# Substitutions in a minibinder against a phosphoesterase

The target is a phosphoesterase from [Eubacterium] infirmum, or possibly one domain of it.

Target sequence: MKILVISDTHGDIKRAVNLVNSIKAIELIIHCGDNKRDAEKLSERFPDIEVIAVNGNCDMHMGVDFTIVDTEAGDIFVTHGHDYGVGYALDGIVEEAKNYDCRAICFGHTHKPLCMVLGDVVIVNPGSLSEPRGGSKPSCAVITTEGDKLFANIVLYSTVCGVKEERRKSGNLRNMLNYSDGF

The site combines exposed strand edges with neighboring loops and helices. A 70-residue minibinder meets it mainly through its first helix and third strand.

Starting binder: MKLVDYFKEGGFEVFVVEAEVTKKEAVKLAQRISDVWLEDYNKYRIEITELKPNKYRLSIFAGYDVDALN

Here is the predicted structure of the unmutated complex.
Amino acid sequence: MKILVISDTHGDIKRAVNLVNSIKAIELIIHCGDNKRDAEKLSERFPDIEVIAVNGNCDMHMGVDFTIVDTEAGDIFVTHGHDYGVGYALDGIVEEAKNYDCRAICFGHTHKPLCMVLGDVVIVNPGSLSEPRGGSKPSCAVITTEGDKLFANIVLYSTVCGVKEERRKSGNLRNMLNYSDGF
Amino acid sequence: MKLVDYFKEGGFEVFVVEAEVTKKEAVKLAQRISDVWLEDYNKYRIEITELKPNKYRLSIFAGYDVDALN
């Protein structure tokens, strides 16, 4: 099963449409909010693909909003994250995923991508296709399930749909990892 | 943190670091790595493994081809 995860499209679905047309075999789209209406537009555009969405902080919705998506590899806890304080700590959404026995978490709000595996839990923020922050680039995530296995990766929009440019490796990551002694 | 291994696997360059940190600190370290990662790569994930109390391994899978999407 292949799942496209996006978030924080803020009224502009052009890049999301391009991703769906370019990535083969998407069976599900998860939209982590801001705006839930953007997910509704995607569902209308692609009626053969299931689209699941939650409300974000910029949506006109009151109360905490989340949903649980069932997969063959376990359940996915989906929230925008604004009610859980994801801007400074992930403890709240991790505890909720544990309370609901979820294998994965999809969230948004920060407009910065994150993909990590902590113990058995996969934790994903796709970033934003429309309004990336913190020096990040337009991005999404792809979740793949194979039996009881669930994998996720951050993917830049430009890699799939943009003009491919030759990139010079800076070596900054290797240098950071070799010389960093603390946080 | 200390880089303890490097190899290539399945279209990724894999960087393995170990740090004597709490679980909470290991998560924040992964977030910091994610903030600087995109300068060199288009595709990534970070796997956090507890080796023992207050010692964690971060396995950083970094690539820039998305062949599995096609």

All structures and binding outcomes here are computed rather than measured. Each step alters the parent, meaning the best design so far. Substitutions are always in the binder, and the residues they contact belong to the target.

## Step 1: isoleucine 33 to tryptophan

Ile33, in the first helix, only grazes target Leu173 and Leu177. In the tryptophan variant, predicted recognition of the target is poorer, so the parent stays.

The ring reaches Met176 and Leu177, but binder Met1, Ser34 and Ile48 each lose an interaction. Its bulk may unsettle the surrounding fit.

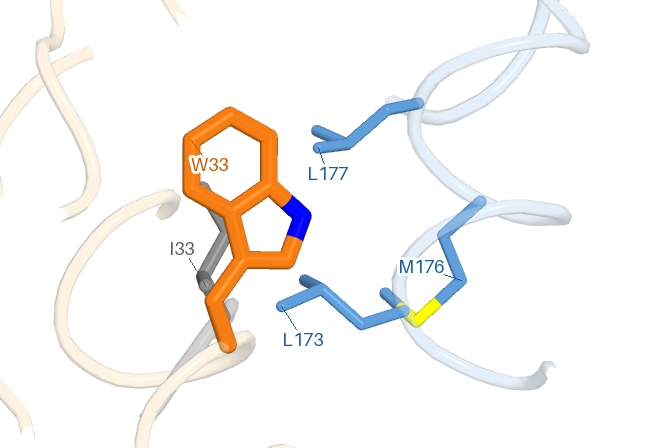
Isoleucine 33 to tryptophan near target Leu173, Met176 and Leu177, with the old side chain gray, the new one orange and target residues blue. Each close-up shows one of several predicted models, with close polar atoms joined by dashes; the description keeps to bonds found in a majority of the models.

## Step 2: lysine 28 to leucine

Lys28, on the same helix, hydrogen-bonds to the backbone of target Tyr88. Predicted affinity following the substitution is maintained, and the parent is kept.

Leucine cannot make that bond and hardly reaches Tyr88, suggesting that the bond contributes little.

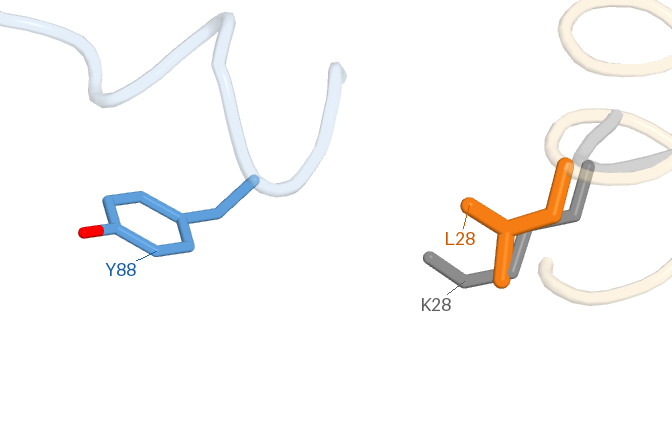
Lysine 28 to leucine beside target Tyr88.

## Step 3: isoleucine 48 to asparagine

Ile48, in the third strand, rests against target Met116 and Leu118 and pairs its backbone with Val117. The change seems to hurt modelled binding badly and is dropped.

No reliable binding arrangement emerges. A polar amide probably cannot replace the hydrophobic packing that supports this strand pairing.

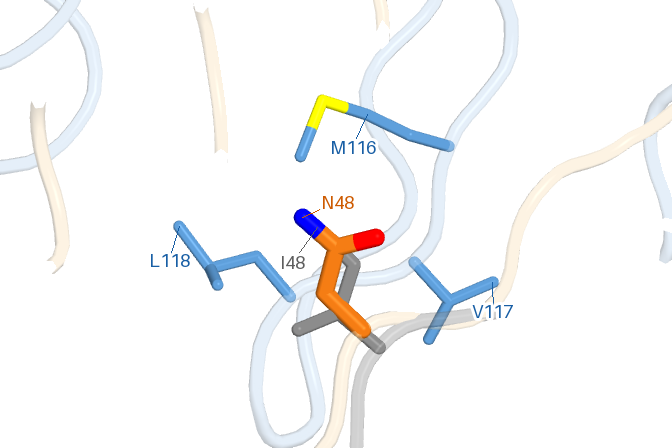
Isoleucine 48 to asparagine with target Met116, Val117 and Leu118.

## Step 4: phenylalanine 15 to isoleucine

Phe15, in the second strand, lies against target Leu173, Arg174 and Leu177. In the isoleucine variant, predicted recognition is intact, and the parent stands.

Isoleucine keeps Leu173 and Arg174, while binder Leu3 picks up Leu177. An aromatic ring appears unnecessary here.

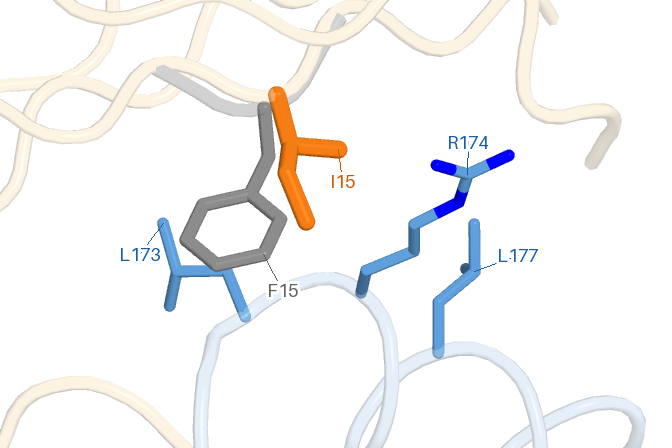
Phenylalanine 15 to isoleucine near target Leu173, Arg174 and Leu177.

## Step 5: methionine 1 to leucine, asparagine 42 to histidine, tyrosine 44 to tryptophan

The terminal Met1 touches target Leu177. In the third strand, Asn42 hydrogen-bonds to Thr159 and Arg167, and Tyr44 to the Pro113 backbone; their own backbones pair with Leu156 and Ile154, respectively. Computed affinity holds at about the parent's level, and the set is not adopted.

Leu1 moves to Phe183, His42 lacks asparagine's side-chain bonds, and Trp44 trades the Pro113 bond for broader packing. Both backbone pairings survive and may be what matters most, although individual effects could cancel.

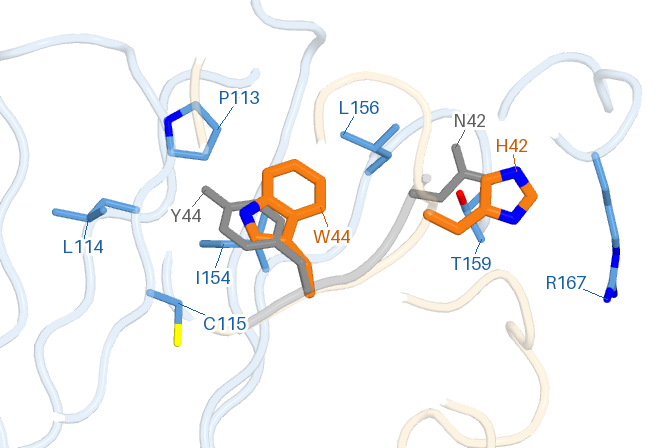
Asparagine 42 to histidine and tyrosine 44 to tryptophan near target Pro113, Ile154, Leu156, Thr159 and Arg167.

## Step 6: lysine 43 to methionine

Lys43, in the third strand, makes only glancing contact with target Ile154. The change seems to help predicted binding, and this variant becomes the parent.

Methionine settles against Val155. A flexible, uncharged chain plausibly suits this hydrophobic strand surface better than lysine does.

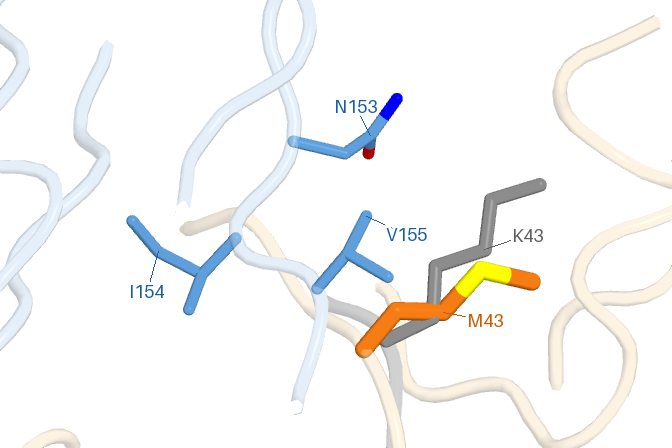
Lysine 43 to methionine beside target Asn153, Ile154 and Val155.

## Step 7: valine 27 to glutamate, tyrosine 41 to phenylalanine, tyrosine 64 to aspartate

The helical Val27 touches target Met116 and Leu118, while the loop residues Tyr41 and Tyr64 touch Leu173 and Lys169, respectively. In this variant, predicted recognition is poorer, so the parent remains.

Phe41 keeps Leu173 and Asp64 forms a salt bridge with Lys169, but Glu27 brings negative charge close to Asp91. Repulsion is a plausible cause, though no substitution is isolated here.

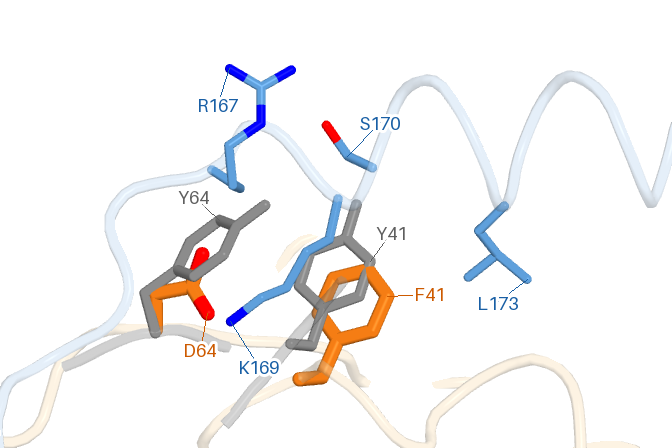
Tyrosine 41 to phenylalanine and tyrosine 64 to aspartate near target Arg167, Lys169, Ser170 and Leu173.

## Step 8: aspartate 35 to glutamate

Asp35, in the first helix, forms a salt bridge with target Lys112. Expected affinity decreases relative to the parent, and glutamate is set aside.

The longer side chain scarcely meets Lys112, and binder Val27 and Ser34 also lose contacts. The bridge apparently depends on reach as well as charge.

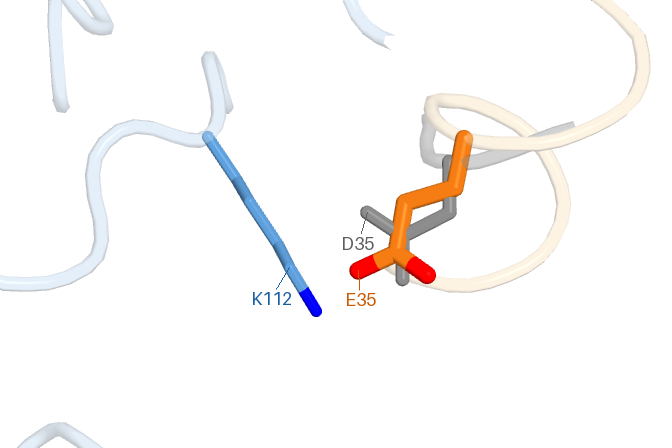
Aspartate 35 to glutamate beside target Lys112.

## Step 9: aspartate 40 to leucine

Asp40, in the loop after the first helix, hydrogen-bonds to target Ser170. The change seems to hurt computed binding and is not kept.

Leucine contacts Arg168 and Leu173 but gives up the hydrogen bond. An acid probably suits this polar, positively charged target loop better.

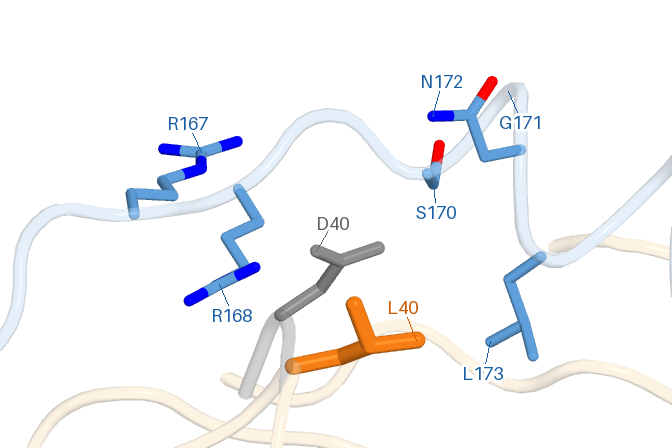
Aspartate 40 to leucine near target Arg168, Ser170 and Leu173.

## Step 10: glutamate 47 to tryptophan

Glu47, in the third strand, leans on target Val117. In the tryptophan variant, predicted recognition is far poorer, and the parent is retained.

Tryptophan also touches Val117, so the contacts do not explain this large loss.

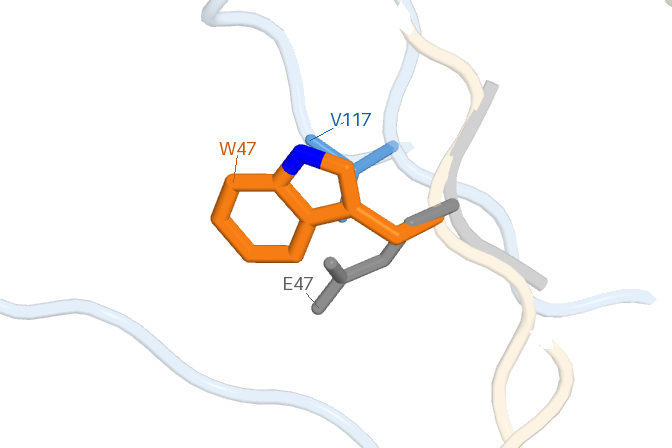
Glutamate 47 to tryptophan beside target Val117.

## Step 11: valine 27 to leucine

Val27 sits in the first helix against target Met116 and Leu118. Predicted affinity falls compared with the parent, so valine stays.

Leucine holds Met116 but loses Leu118. Together with the earlier glutamate variant, this suggests that the position prefers a compact hydrophobic side chain.

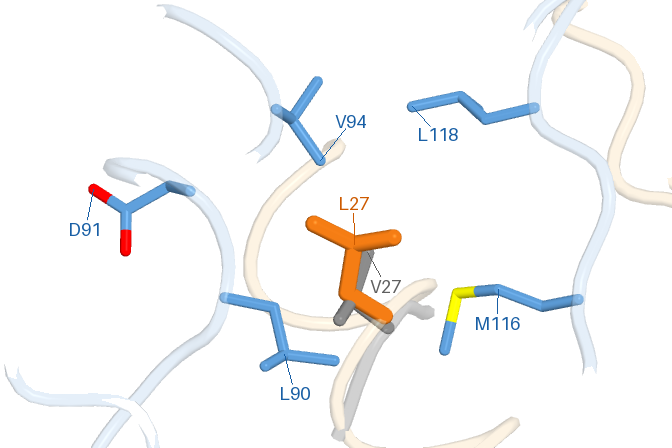
Valine 27 to leucine among target Leu90, Asp91, Met116 and Leu118.

## Step 12: serine 34 to tyrosine, valine 36 to glutamate, tyrosine 44 to serine

In the helix, Ser34 hydrogen-bonds to the backbone of target Pro113, and Val36 has no lasting partner. Tyr44 bonds to the Pro113 and Leu114 backbones, and both packs against and pairs with Ile154. Together the changes seem to help modelled binding, and all three enter the parent.

Tyr34 spreads across Pro113, Leu114, Cys115 and Ile154 and hydrogen-bonds to the Cys115 backbone. Ser44 keeps the strand pairing, while Glu36 finds no stable contact. Shrinking residue 44 may make room for a ring delivered from the helix, but the credit belongs to the set.

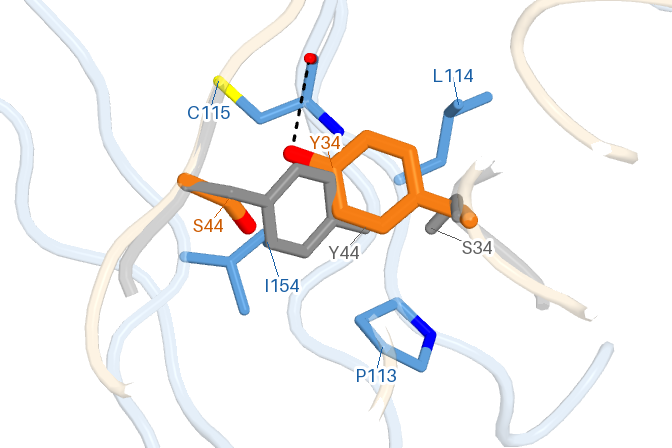
Serine 34 to tyrosine and tyrosine 44 to serine with target Pro113, Leu114, Cys115 and Ile154.

## Step 13: glutamine 31 to leucine, aspartate 35 to tyrosine, tyrosine 64 to aspartate

The helical Gln31 bonds to the backbone of target Pro113 and touches Leu114, and Asp35 bridges to Lys112. Tyr64, in its loop, brushes Arg168. In this variant, predicted recognition is poorer, and the parent is unchanged.

Leu31 shifts to Met116, Tyr35 merely rests on Lys112, and Asp64 bonds to Thr159. Losing the helix's polar contacts may outweigh these gains, consistent with step 8, though the effects cannot be separated.

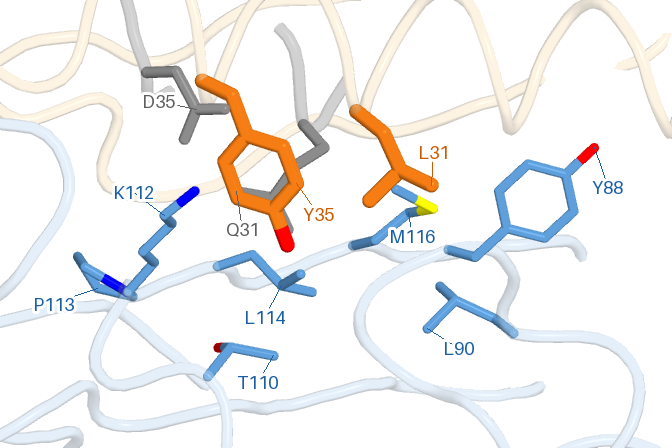
Glutamine 31 to leucine and aspartate 35 to tyrosine near target Lys112, Pro113, Leu114 and Met116.

## Step 14: asparagine 42 to alanine

Asn42 pairs its backbone with target Leu156 and both touches and hydrogen-bonds to Thr159. Predicted affinity increases over the parent's, and alanine is carried forward.

Ala42 keeps the pairing and the Thr159 packing without the side-chain bond, which histidine also lacked. Binder contacts around target Met176 and Leu177 rearrange as well. The small side chain may let the binder seat better, but the contacts leave the cause uncertain.

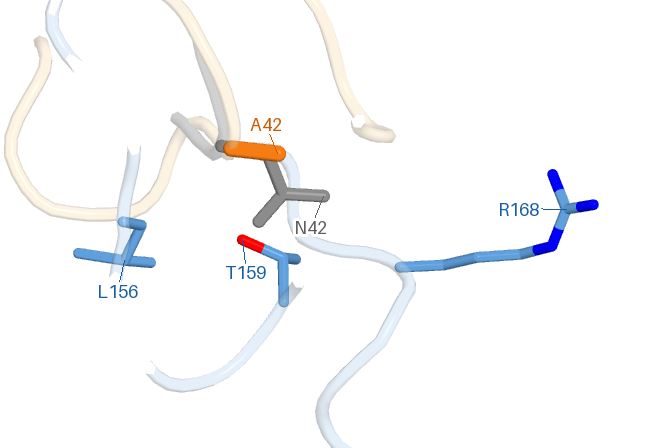
Asparagine 42 to alanine near target Leu156, Thr159 and Arg168.

## Step 15: tryptophan 37 to leucine

Trp37, at the end of the first helix, covers target Asn172, Leu173, Asn175, Met176 and Tyr179. The change seems to do little to computed binding, so tryptophan remains.

Leucine touches Leu173, Met176, Leu177 and Phe183, and neighboring binder residues exchange contacts. This hydrophobic surface apparently accepts more than one packing arrangement.

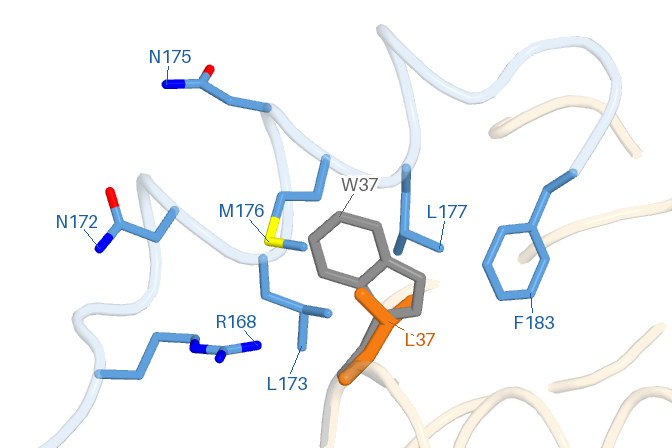
Tryptophan 37 to leucine near target Asn172, Leu173, Asn175, Met176, Leu177 and Phe183.

## Step 16: phenylalanine 15 to isoleucine

In the current parent, Phe15 contacts target Leu173 and Arg174. With isoleucine, predicted recognition is intact, and the parent is kept.

Both contacts persist, and binder Ile60 gains Met176. As in step 4, either hydrophobic shape appears adequate.

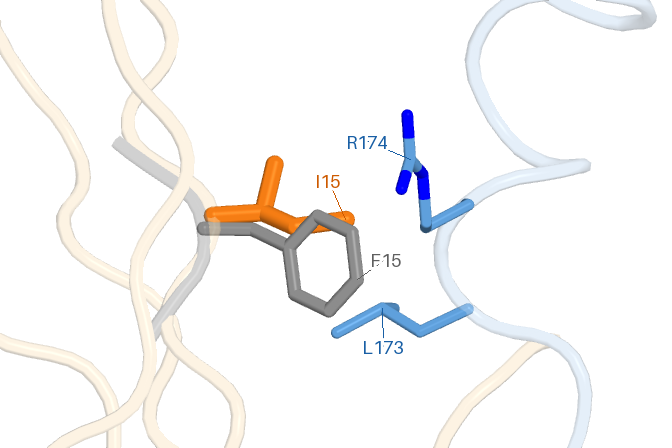
Phenylalanine 15 to isoleucine beside target Leu173 and Arg174.

## The resulting design

The best design comes from step 14 and differs from the start at Tyr34, Glu36, Ala42, Met43 and Ser44. Its predicted binding is far better than the starting binder's, and its interface is modelled with confidence.

Final binder: MKLVDYFKEGGFEVFVVEAEVTKKEAVKLAQRIYDEWLEDYAMSRIEITELKPNKYRLSIFAGYDVDALN

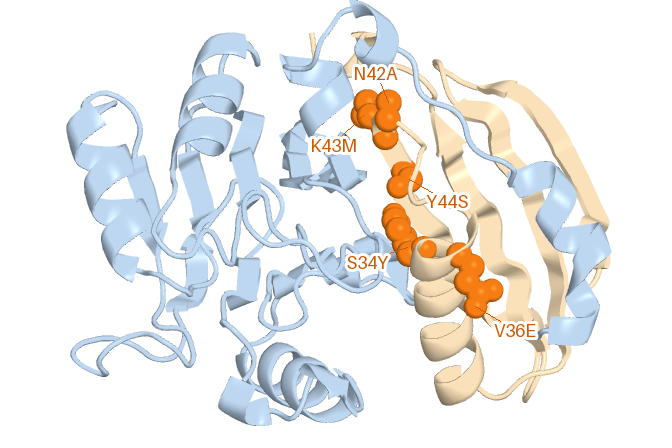
The final complex, with the target pale blue, the binder pale orange and side chains that differ from the start as orange spheres.

## What this target wants from a binder

The predictions favor a binder strand whose backbone pairs with target Leu156 and Ile154 through positions 42 and 44, and with Cys115 and Val117 through positions 46 and 48. Along it, they prefer a small alanine at 42, methionine over lysine at 43, and hydrophobic isoleucine at 48 against target Met116 and Leu118.

On the binder helix, they favor compact valine at 27 and aspartate at 35 for target Lys112. Tyrosine at 34 does well in combination with serine at 44 and glutamate at 36. Binder loop position 40 prefers aspartate to leucine, while positions 15 and 37 tolerate smaller hydrophobic residues against the target helix around Leu173.

The changes to avoid most, by these predictions, are asparagine at binder position 48 and tryptophan at 47. Tryptophan at 33 and longer side chains at 27 or 35 are also disfavored.